User: The target is an archaeal homeodomain-like domain protein: MVKILKGESFLPNYTARELTELYHKEEDPKAKVRLLAAILRKEGKTFNEIGSSLKYPLTTVRDWLIRHWFK
The starting antibody Fv, with heavy (HC) and light (LC) chains each numbered sequentially: VH: EVQLVQSGGGLVKPGGSLRLSCAASGITLSDYDMSWVRQAPGKGLEWVSVILVLGRIPYADSVKGRFTISRDNSKNTLYLQMNSLRAEDTAVYYCARVALDEDDNEYFDYWGQGTLVTVSS VL: DIQMTQSPSSLSASVGDRVTITCRASQSIRTFLNWYQQKPGKAPKLLIYAASSLHSGVPSRFSGSGSETEFTLTISSLHPDDFATYYCQQDFSYFPYTFGQGTKVEIK

Predicted structure:
Amino acid sequence: MVKILKGESFLPNYTARELTELYHKEEDPKAKVRLLAAILRKEGKTFNEIGSSLKYPLTTVRDWLIRHWFK
Amino acid sequence: EVQLVQSGGGLVKPGGSLRLSCAASGITLSDYDMSWVRQAPGKGLEWVSVILVLGRIPYADSVKGRFTISRDNSKNTLYLQMNSLRAEDTAVYYCARVALDEDDNEYFDYWGQGTLVTVSS
Amino acid sequence: DIQMTQSPSSLSASVGDRVTITCRASQSIRTFLNWYQQKPGKAPKLLIYAASSLHSGVPSRFSGSGSETEFTLTISSLHPDDFATYYCQQDFSYFPYTFGQGTKVEIK
Repeated sequence: MVKILKGESFLPNYTARELTELYHKEEDPKAKVRLLAAILRKEGKTFNEIGSSLKYPLTTVRDWLIRHWFK
Repeated sequence: EVQLVQSGGGLVKPGGSLRLSCAASGITLSDYDMSWVRQAPGKGLEWVSVILVLGRIPYADSVKGRFTISRDNSKNTLYLQMNSLRAEDTAVYYCARVALDEDDNEYFDYWGQGTLVTVSS
Repeated sequence: DIQMTQSPSSLSASVGDRVTITCRASQSIRTFLNWYQQKPGKAPKLLIYAASSLHSGVPSRFSGSGSETEFTLTISSLHPDDFATYYCQQDFSYFPYTFGQGTKVEIK
């Protein structure tokens, strides 16, 4: 397992549009926030930038992206 | 000032158990990823395990199933429970804080003084 | 796992010499490469992170460069305090983190 890369290399099997469609369909508020974190990561944001936008610590964002996609 | 003070090492026979402790001051351990790294005599450094902030605990394959990392937040102390010890587990064991910076870089920025574990018949 | 290979394994140098240590990764690790100094009987000490960023309090005679698979640590003018073993370590993999085997810098 390698570093959670940002930009187009993040989740290469999903497009930004597909992630956004999942985000809009998601009803669980916590899962919705984690999907937003994934979209921001695909847009090239660092863990710190995502955390600042979502008001979560960068380590929480990092752990969400690891846990969510490697469960 | 950040300090990591280690204890709990010693001599143990193969198959035995030992618990290492790493007491922190100057930081709250639960705010950071905390790691164990070991060094066999005359050899290089080997990562052992890390406890992530949200509680996931990856282990090196060489220790998986035998070692358990844990944290006691009331004592601000990190532990490594080592069971079924083998001669190849003989090493100095370091606890270390993992920093995660603004640019997604991770590194071991504070280290304990090290604790020797000797596994010998 | 990502293998990290250092060269040389050891070297002898005099105070004032320029010293260069090389670290090679078995695959691209971008710039996710850290350098540590370790003296006998002591814990490692962080020198450089992100291939080239100097950690707080580390003298400016230390520098790092490289990316992808090839990295160097340079000591521009060796001091008596710099006789130690140096390790590279990659933070690209989740997990394990892996270290190079070390480079011992000794007095000539």

Reply: Every structure and binding outcome discussed here is a computational prediction, not a measurement.

User: The first step is HC L52F with LC R30G. HC L52 rests against target D63, and LC R30 against target L5. What happens?

Reply: The pair underperforms in silico, so the starting design remains the parent sequence, the one each step builds on. No reliable binding pose emerges, and neither substitution can be singled out.

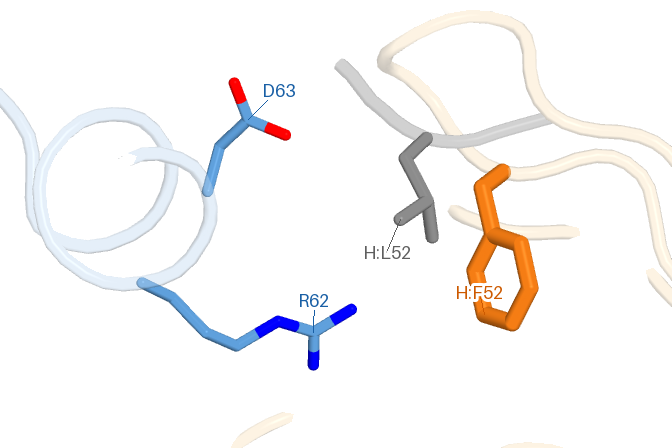
HC L52F near target R62 and D63, with the old side chain gray, the new one orange and target residues blue. These views use one predicted model apiece and draw its polar contacts as dashes; the description keeps to bonds found in a majority of the models.

User: What about HC L100Y with LC S93T? The leucine contacts target F47, L58, T59 and R62, and the serine hydrogen-bonds to the backbone of target M1.

Reply: This is computed to be unfavorable, and the binding geometry is uncertain. Tyrosine may be too bulky for the leucine's site, though the threonine could also contribute.

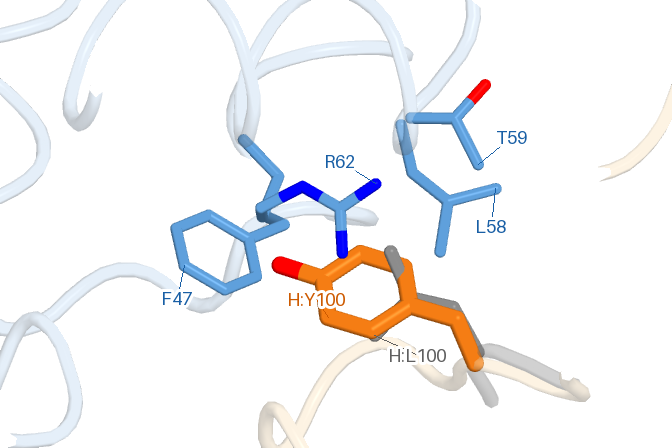
HC L100Y overlaid on the parent pose, with target F47, L58, T59 and R62.

User: And HC L52S alone, replacing the leucine against target D63?

Reply: A weaker binder is expected, with no dependable pose. The small serine may give up packing that the leucine supplies.

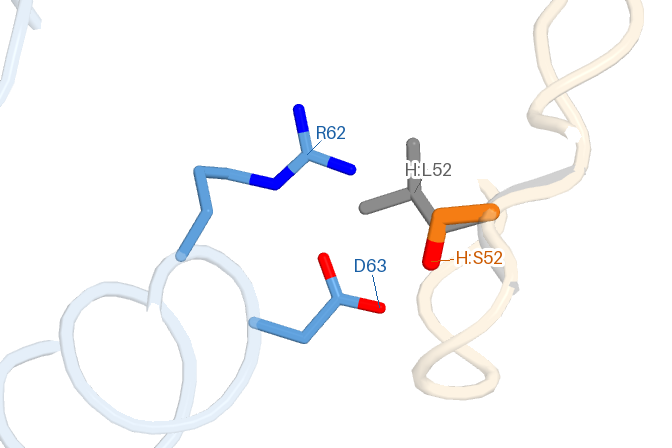
HC L52S overlaid on the parent pose, with target R62 and D63.

User: How does HC L100I fare against target F47, L58, T59 and R62?

Reply: It is predicted to destabilize the complex, and the antibody cannot be placed with confidence. Isoleucine branches closer to the backbone, so shape probably matters here as well as hydrophobicity.

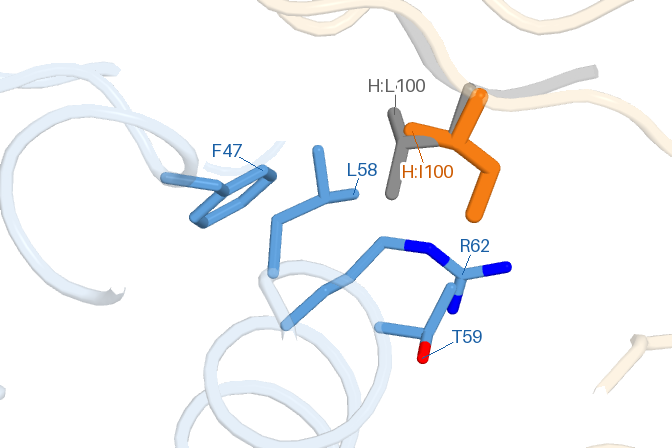
HC L100I with target F47, L58, T59 and R62.

User: Next is HC L54N/E102T. L54 contacts target T60 and D63, with backbone hydrogen bonds to target D63 and R67, while E102 touches target N48.

Reply: The combination is predicted to be damaging. Its pose is unresolved, and lost leucine packing is only one possible cause.

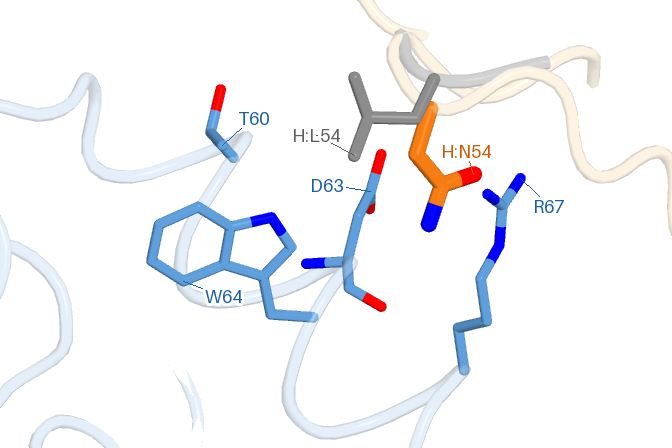
HC L54N overlaid on the parent pose, with target T60, D63, W64 and R67.

User: What does HC L100D do beside target F47, L58, T59 and R62?

Reply: It underperforms in silico and yields no trustworthy pose. Despite the nearby arginine, a short, charged side chain probably suits this largely nonpolar patch poorly.

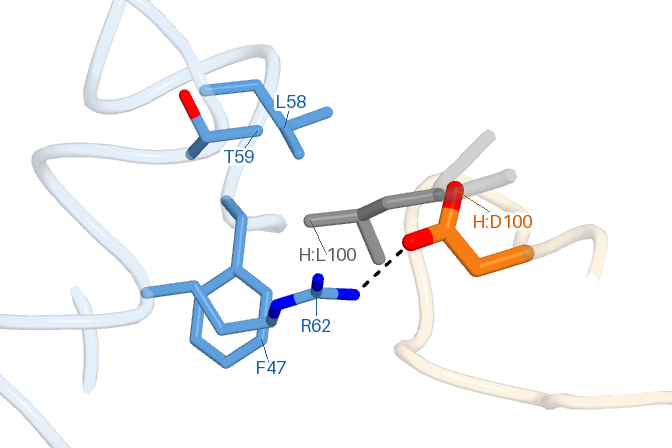
HC L100D with target F47, L58, T59 and R62.

User: And HC L54F, where the leucine lies against target T60 and D63?

Reply: This is computed to be unfavorable, with no clear binding mode. Phenylalanine is still hydrophobic, so the ring's size or shape may be the difficulty.

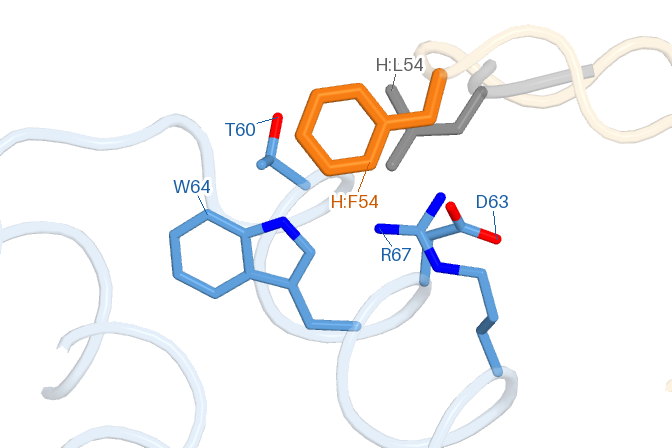
HC L54F with target T60, D63, W64 and R67.

User: What about HC L52S/R56I? L52 touches target D63, and R56 lies against target R67.

Reply: The pair outperforms the parent sequence in silico and replaces it. HC S52 hydrogen-bonds to target D63, and HC I56 covers target D63, I66 and R67. LC F95 also gains packing and a backbone hydrogen bond with target M1. Since HC L52S alone underperforms, R56I makes the difference in this background, plausibly by replacing a positive charge beside target R67 with nonpolar packing.

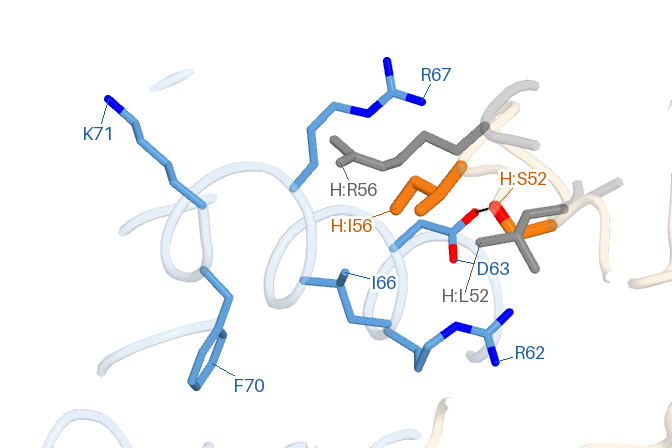
HC L52S/R56I with target R62, D63, I66, R67 and F70.

User: Now HC L100M with LC F92L. The leucine contacts target F47, L58, T59 and R62. The phenylalanine touches target V2 and L5 and pairs backbones with target K3.

Reply: This variant is expected to be a weaker binder. HC M100 loses target T59, and LC L92 loses target L5 but keeps its backbone bond. Reduced packing at either site could account for it.

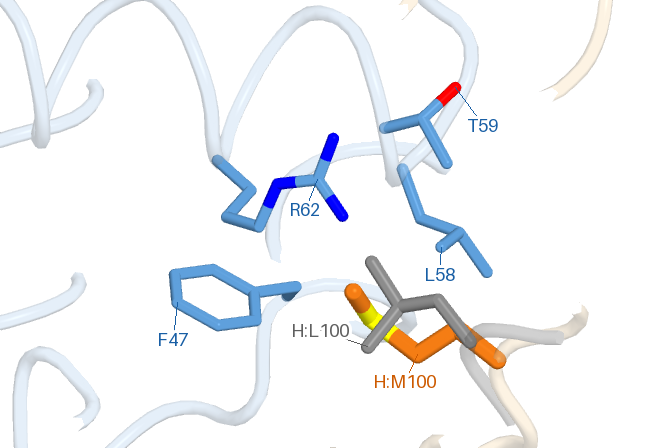
HC L100M with target F47, L58, T59 and R62.

User: And HC D33G/D104N? D33 forms a salt bridge with target R62 and sits near target D63. D104 bridges to target R41, touches target T46 and F47, and hydrogen-bonds with target K3 and F47.

Reply: The pair is predicted to be tolerated, about level with the parent sequence, which stays. Both salt bridges vanish, while HC N104 keeps its backbone bond to target K3 and packing against target F47. Elsewhere, contacts are gained with target W64, F70 and K3 and lost with target F47 and L5. The gains, or relief of repulsion from target D63, may offset the losses.

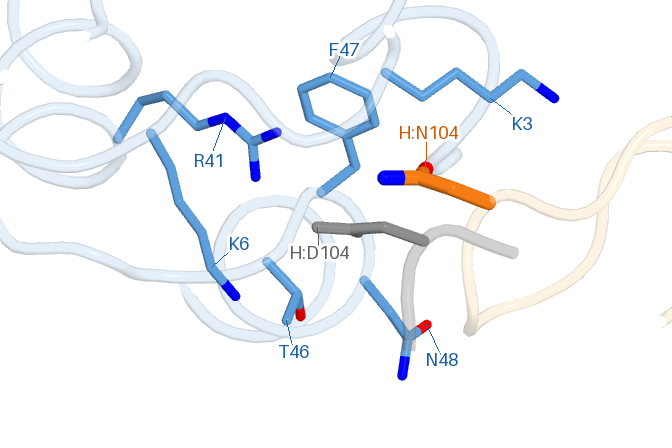
HC D104N with target K3, R41, T46 and F47.

User: What about HC L29I/N105Y? Neither original residue has a steady target contact.

Reply: It is predicted to be advantageous and becomes the parent sequence. Neither new residue holds a target contact either, so the contacts leave the gain unexplained.

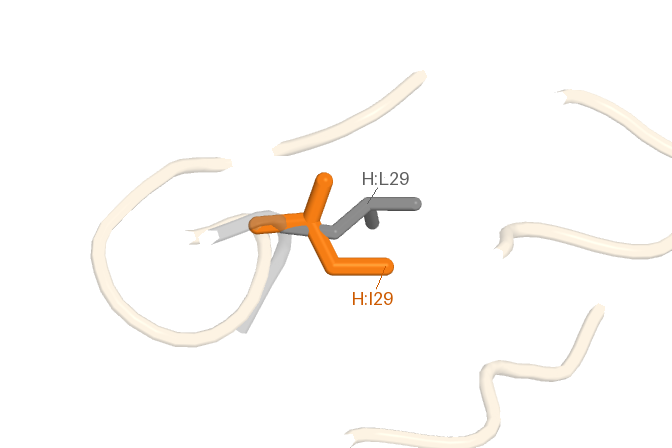
HC L29I, with no target residue close enough to draw.

User: Next is LC Y94W/F95L. Both residues touch target M1 and bond to its backbone, and Y94 also reaches target K3, R62 and I66.

Reply: The computed effect is about neutral, so the parent sequence stays. Both positions keep their hold on target M1, although LC W94 loses target K3 and R62. Preserving the backbone pairing and some bulk may be enough.

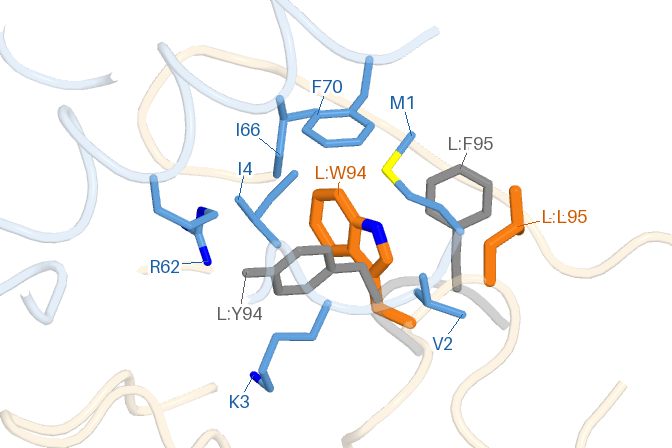
LC Y94W/F95L with target M1, K3, R62 and I66.

User: How about HC I56R with LC F32W? The isoleucine contacts target D63, I66 and R67, and the phenylalanine target K3.

Reply: Together they are predicted to destabilize the complex. HC R56 retains only target I66, while LC W32 still touches target K3. That suggests the returning arginine is responsible, though this step does not isolate it.

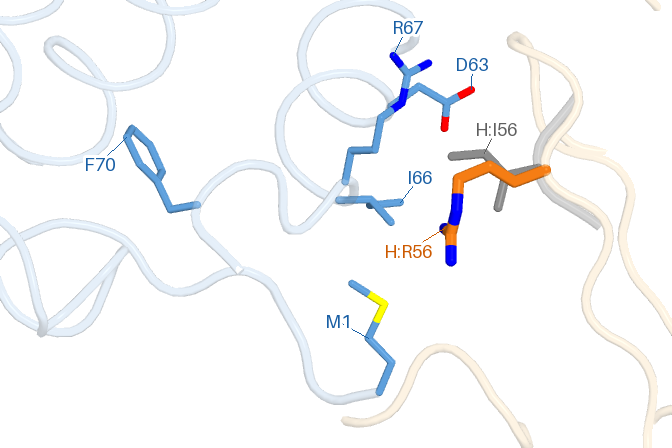
HC I56R with target D63, I66 and R67.

User: And LC R30W/F32D? R30 only grazes target L5 and S9, and F32 lies against target K3.

Reply: The variant underperforms in silico. LC W30 settles against target L5 and LC D32 forms a salt bridge with target K3, but HC E106 loses its own bridge to that lysine. The new charge pair may merely displace an existing one, at the cost of an aromatic ring.

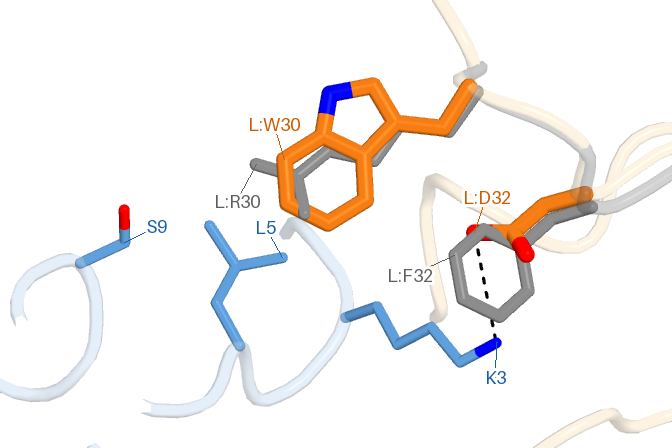
LC R30W/F32D with target K3, L5 and S9.

User: What does HC A99Y do? The alanine makes no lasting target contact.

Reply: This substitution is computed to be favorable and joins the parent sequence. The tyrosine makes no lasting contact either. It might support the loop carrying HC L100, but the contacts offer no explanation.

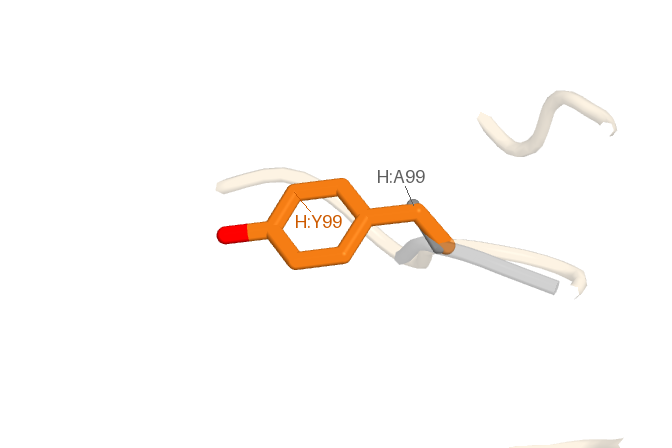
HC A99Y, with no target residue close enough to draw.

User: Now HC G55Q with LC Y94G. The glycine brushes target D63 and R67. The tyrosine contacts target M1, K3, R62 and I66 and bonds to the M1 backbone.

Reply: A much weaker binder is expected. HC Q55 just brushes target D63, and LC G94 has no steady contact. LC F92 also loses target V2, and LC F95 its backbone bond to target M1. Removing the ring and adding flexibility probably loosens this loop's grip, although HC G55Q may contribute.

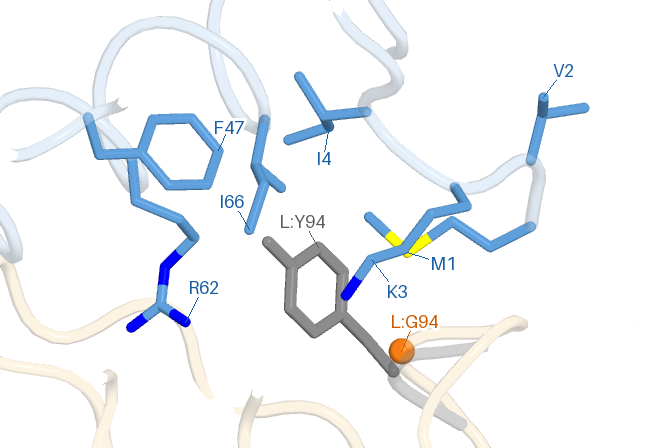
LC Y94G with target M1, V2, K3, R62 and I66.

User: What about HC D104N with LC F92E? The aspartate engages target K3, R41, T46 and F47, and the phenylalanine target V2, K3 and L5.

Reply: This is predicted to be severely damaging, leaving no reliable pose. A charge beside nonpolar target V2 and L5 is a plausible cause. HC D104N is tolerated alongside D33G, but it is never seen alone and may share the blame.

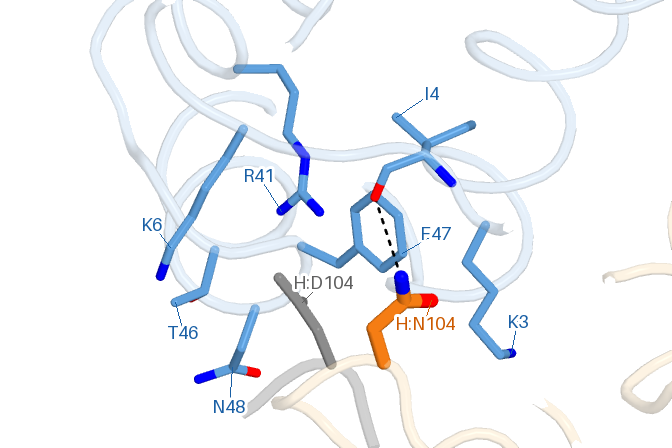
HC D104N with target K3, R41, T46 and F47.

User: And HC V53A with LC F95L? The valine touches target T59, and its backbone bonds to target D63. The phenylalanine touches target M1 and bonds to its backbone.

Reply: The pair is computed to be unfavorable. Both new residues only skim those partners, and LC F92 loses target L5. Since LC F95L is tolerated alongside Y94W, the smaller alanine may be the cause, though the backgrounds differ.

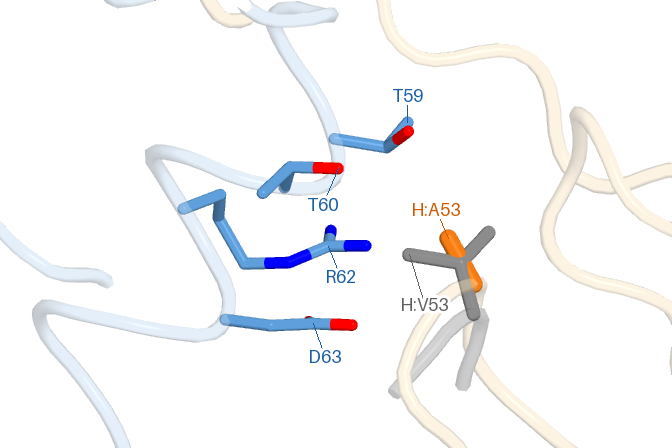
HC V53A with target T59, T60, R62 and D63.

User: Which design is best overall?

Reply: The one carrying HC L29I/L52S/R56I/A99Y/N105Y, with the LC unchanged. It far outperforms the start in silico, and its interface is predicted with confidence.

Its sequence is: VH: EVQLVQSGGGLVKPGGSLRLSCAASGITISDYDMSWVRQAPGKGLEWVSVISVLGIIPYADSVKGRFTISRDNSKNTLYLQMNSLRAEDTAVYYCARVYLDEDDYEYFDYWGQGTLVTVSS VL: DIQMTQSPSSLSASVGDRVTITCRASQSIRTFLNWYQQKPGKAPKLLIYAASSLHSGVPSRFSGSGSETEFTLTISSLHPDDFATYYCQQDFSYFPYTFGQGTKVEIK

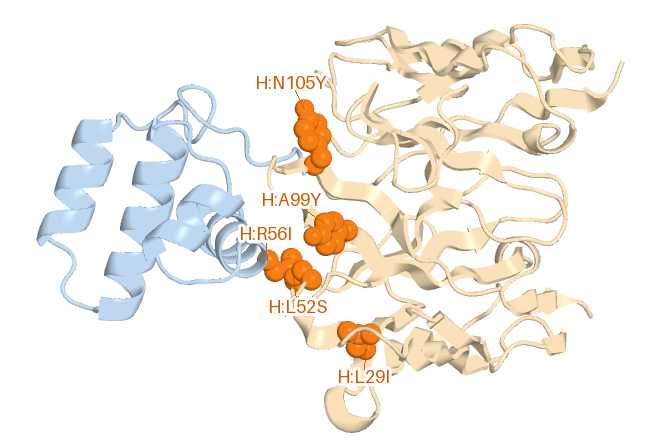
The final complex, with the target pale blue, the binder pale orange and side chains that differ from the start as orange spheres.

User: What does this target want from a binder?

Reply: Along the target helix from L58 to R67, the predictions favor closely fitted aliphatic side chains: HC V53, L54, I56 and especially L100. HC S52 adds a hydrogen bond to target D63, but is favored only alongside HC I56.

At the target's N-terminus, they favor backbone pairing through LC positions 92, 94 and 95, supported by phenylalanine at 92, an aromatic ring at 94 and a hydrophobic residue at 95. Acidic LC D91 and HC E106 hold target K3, with LC F32 alongside. The salt bridges from HC D33 and D104 appear dispensable when changed together. HC Y99 and the HC I29/Y105 pair are favored without steady target contact.

The predictions argue against reshaping or charging HC L100 and against phenylalanine at HC 54. With less certainty, because the substitutions come in pairs, they also disfavor arginine at HC 56, alanine at HC 53, acids at LC 32 or 92, and glycine at LC 94.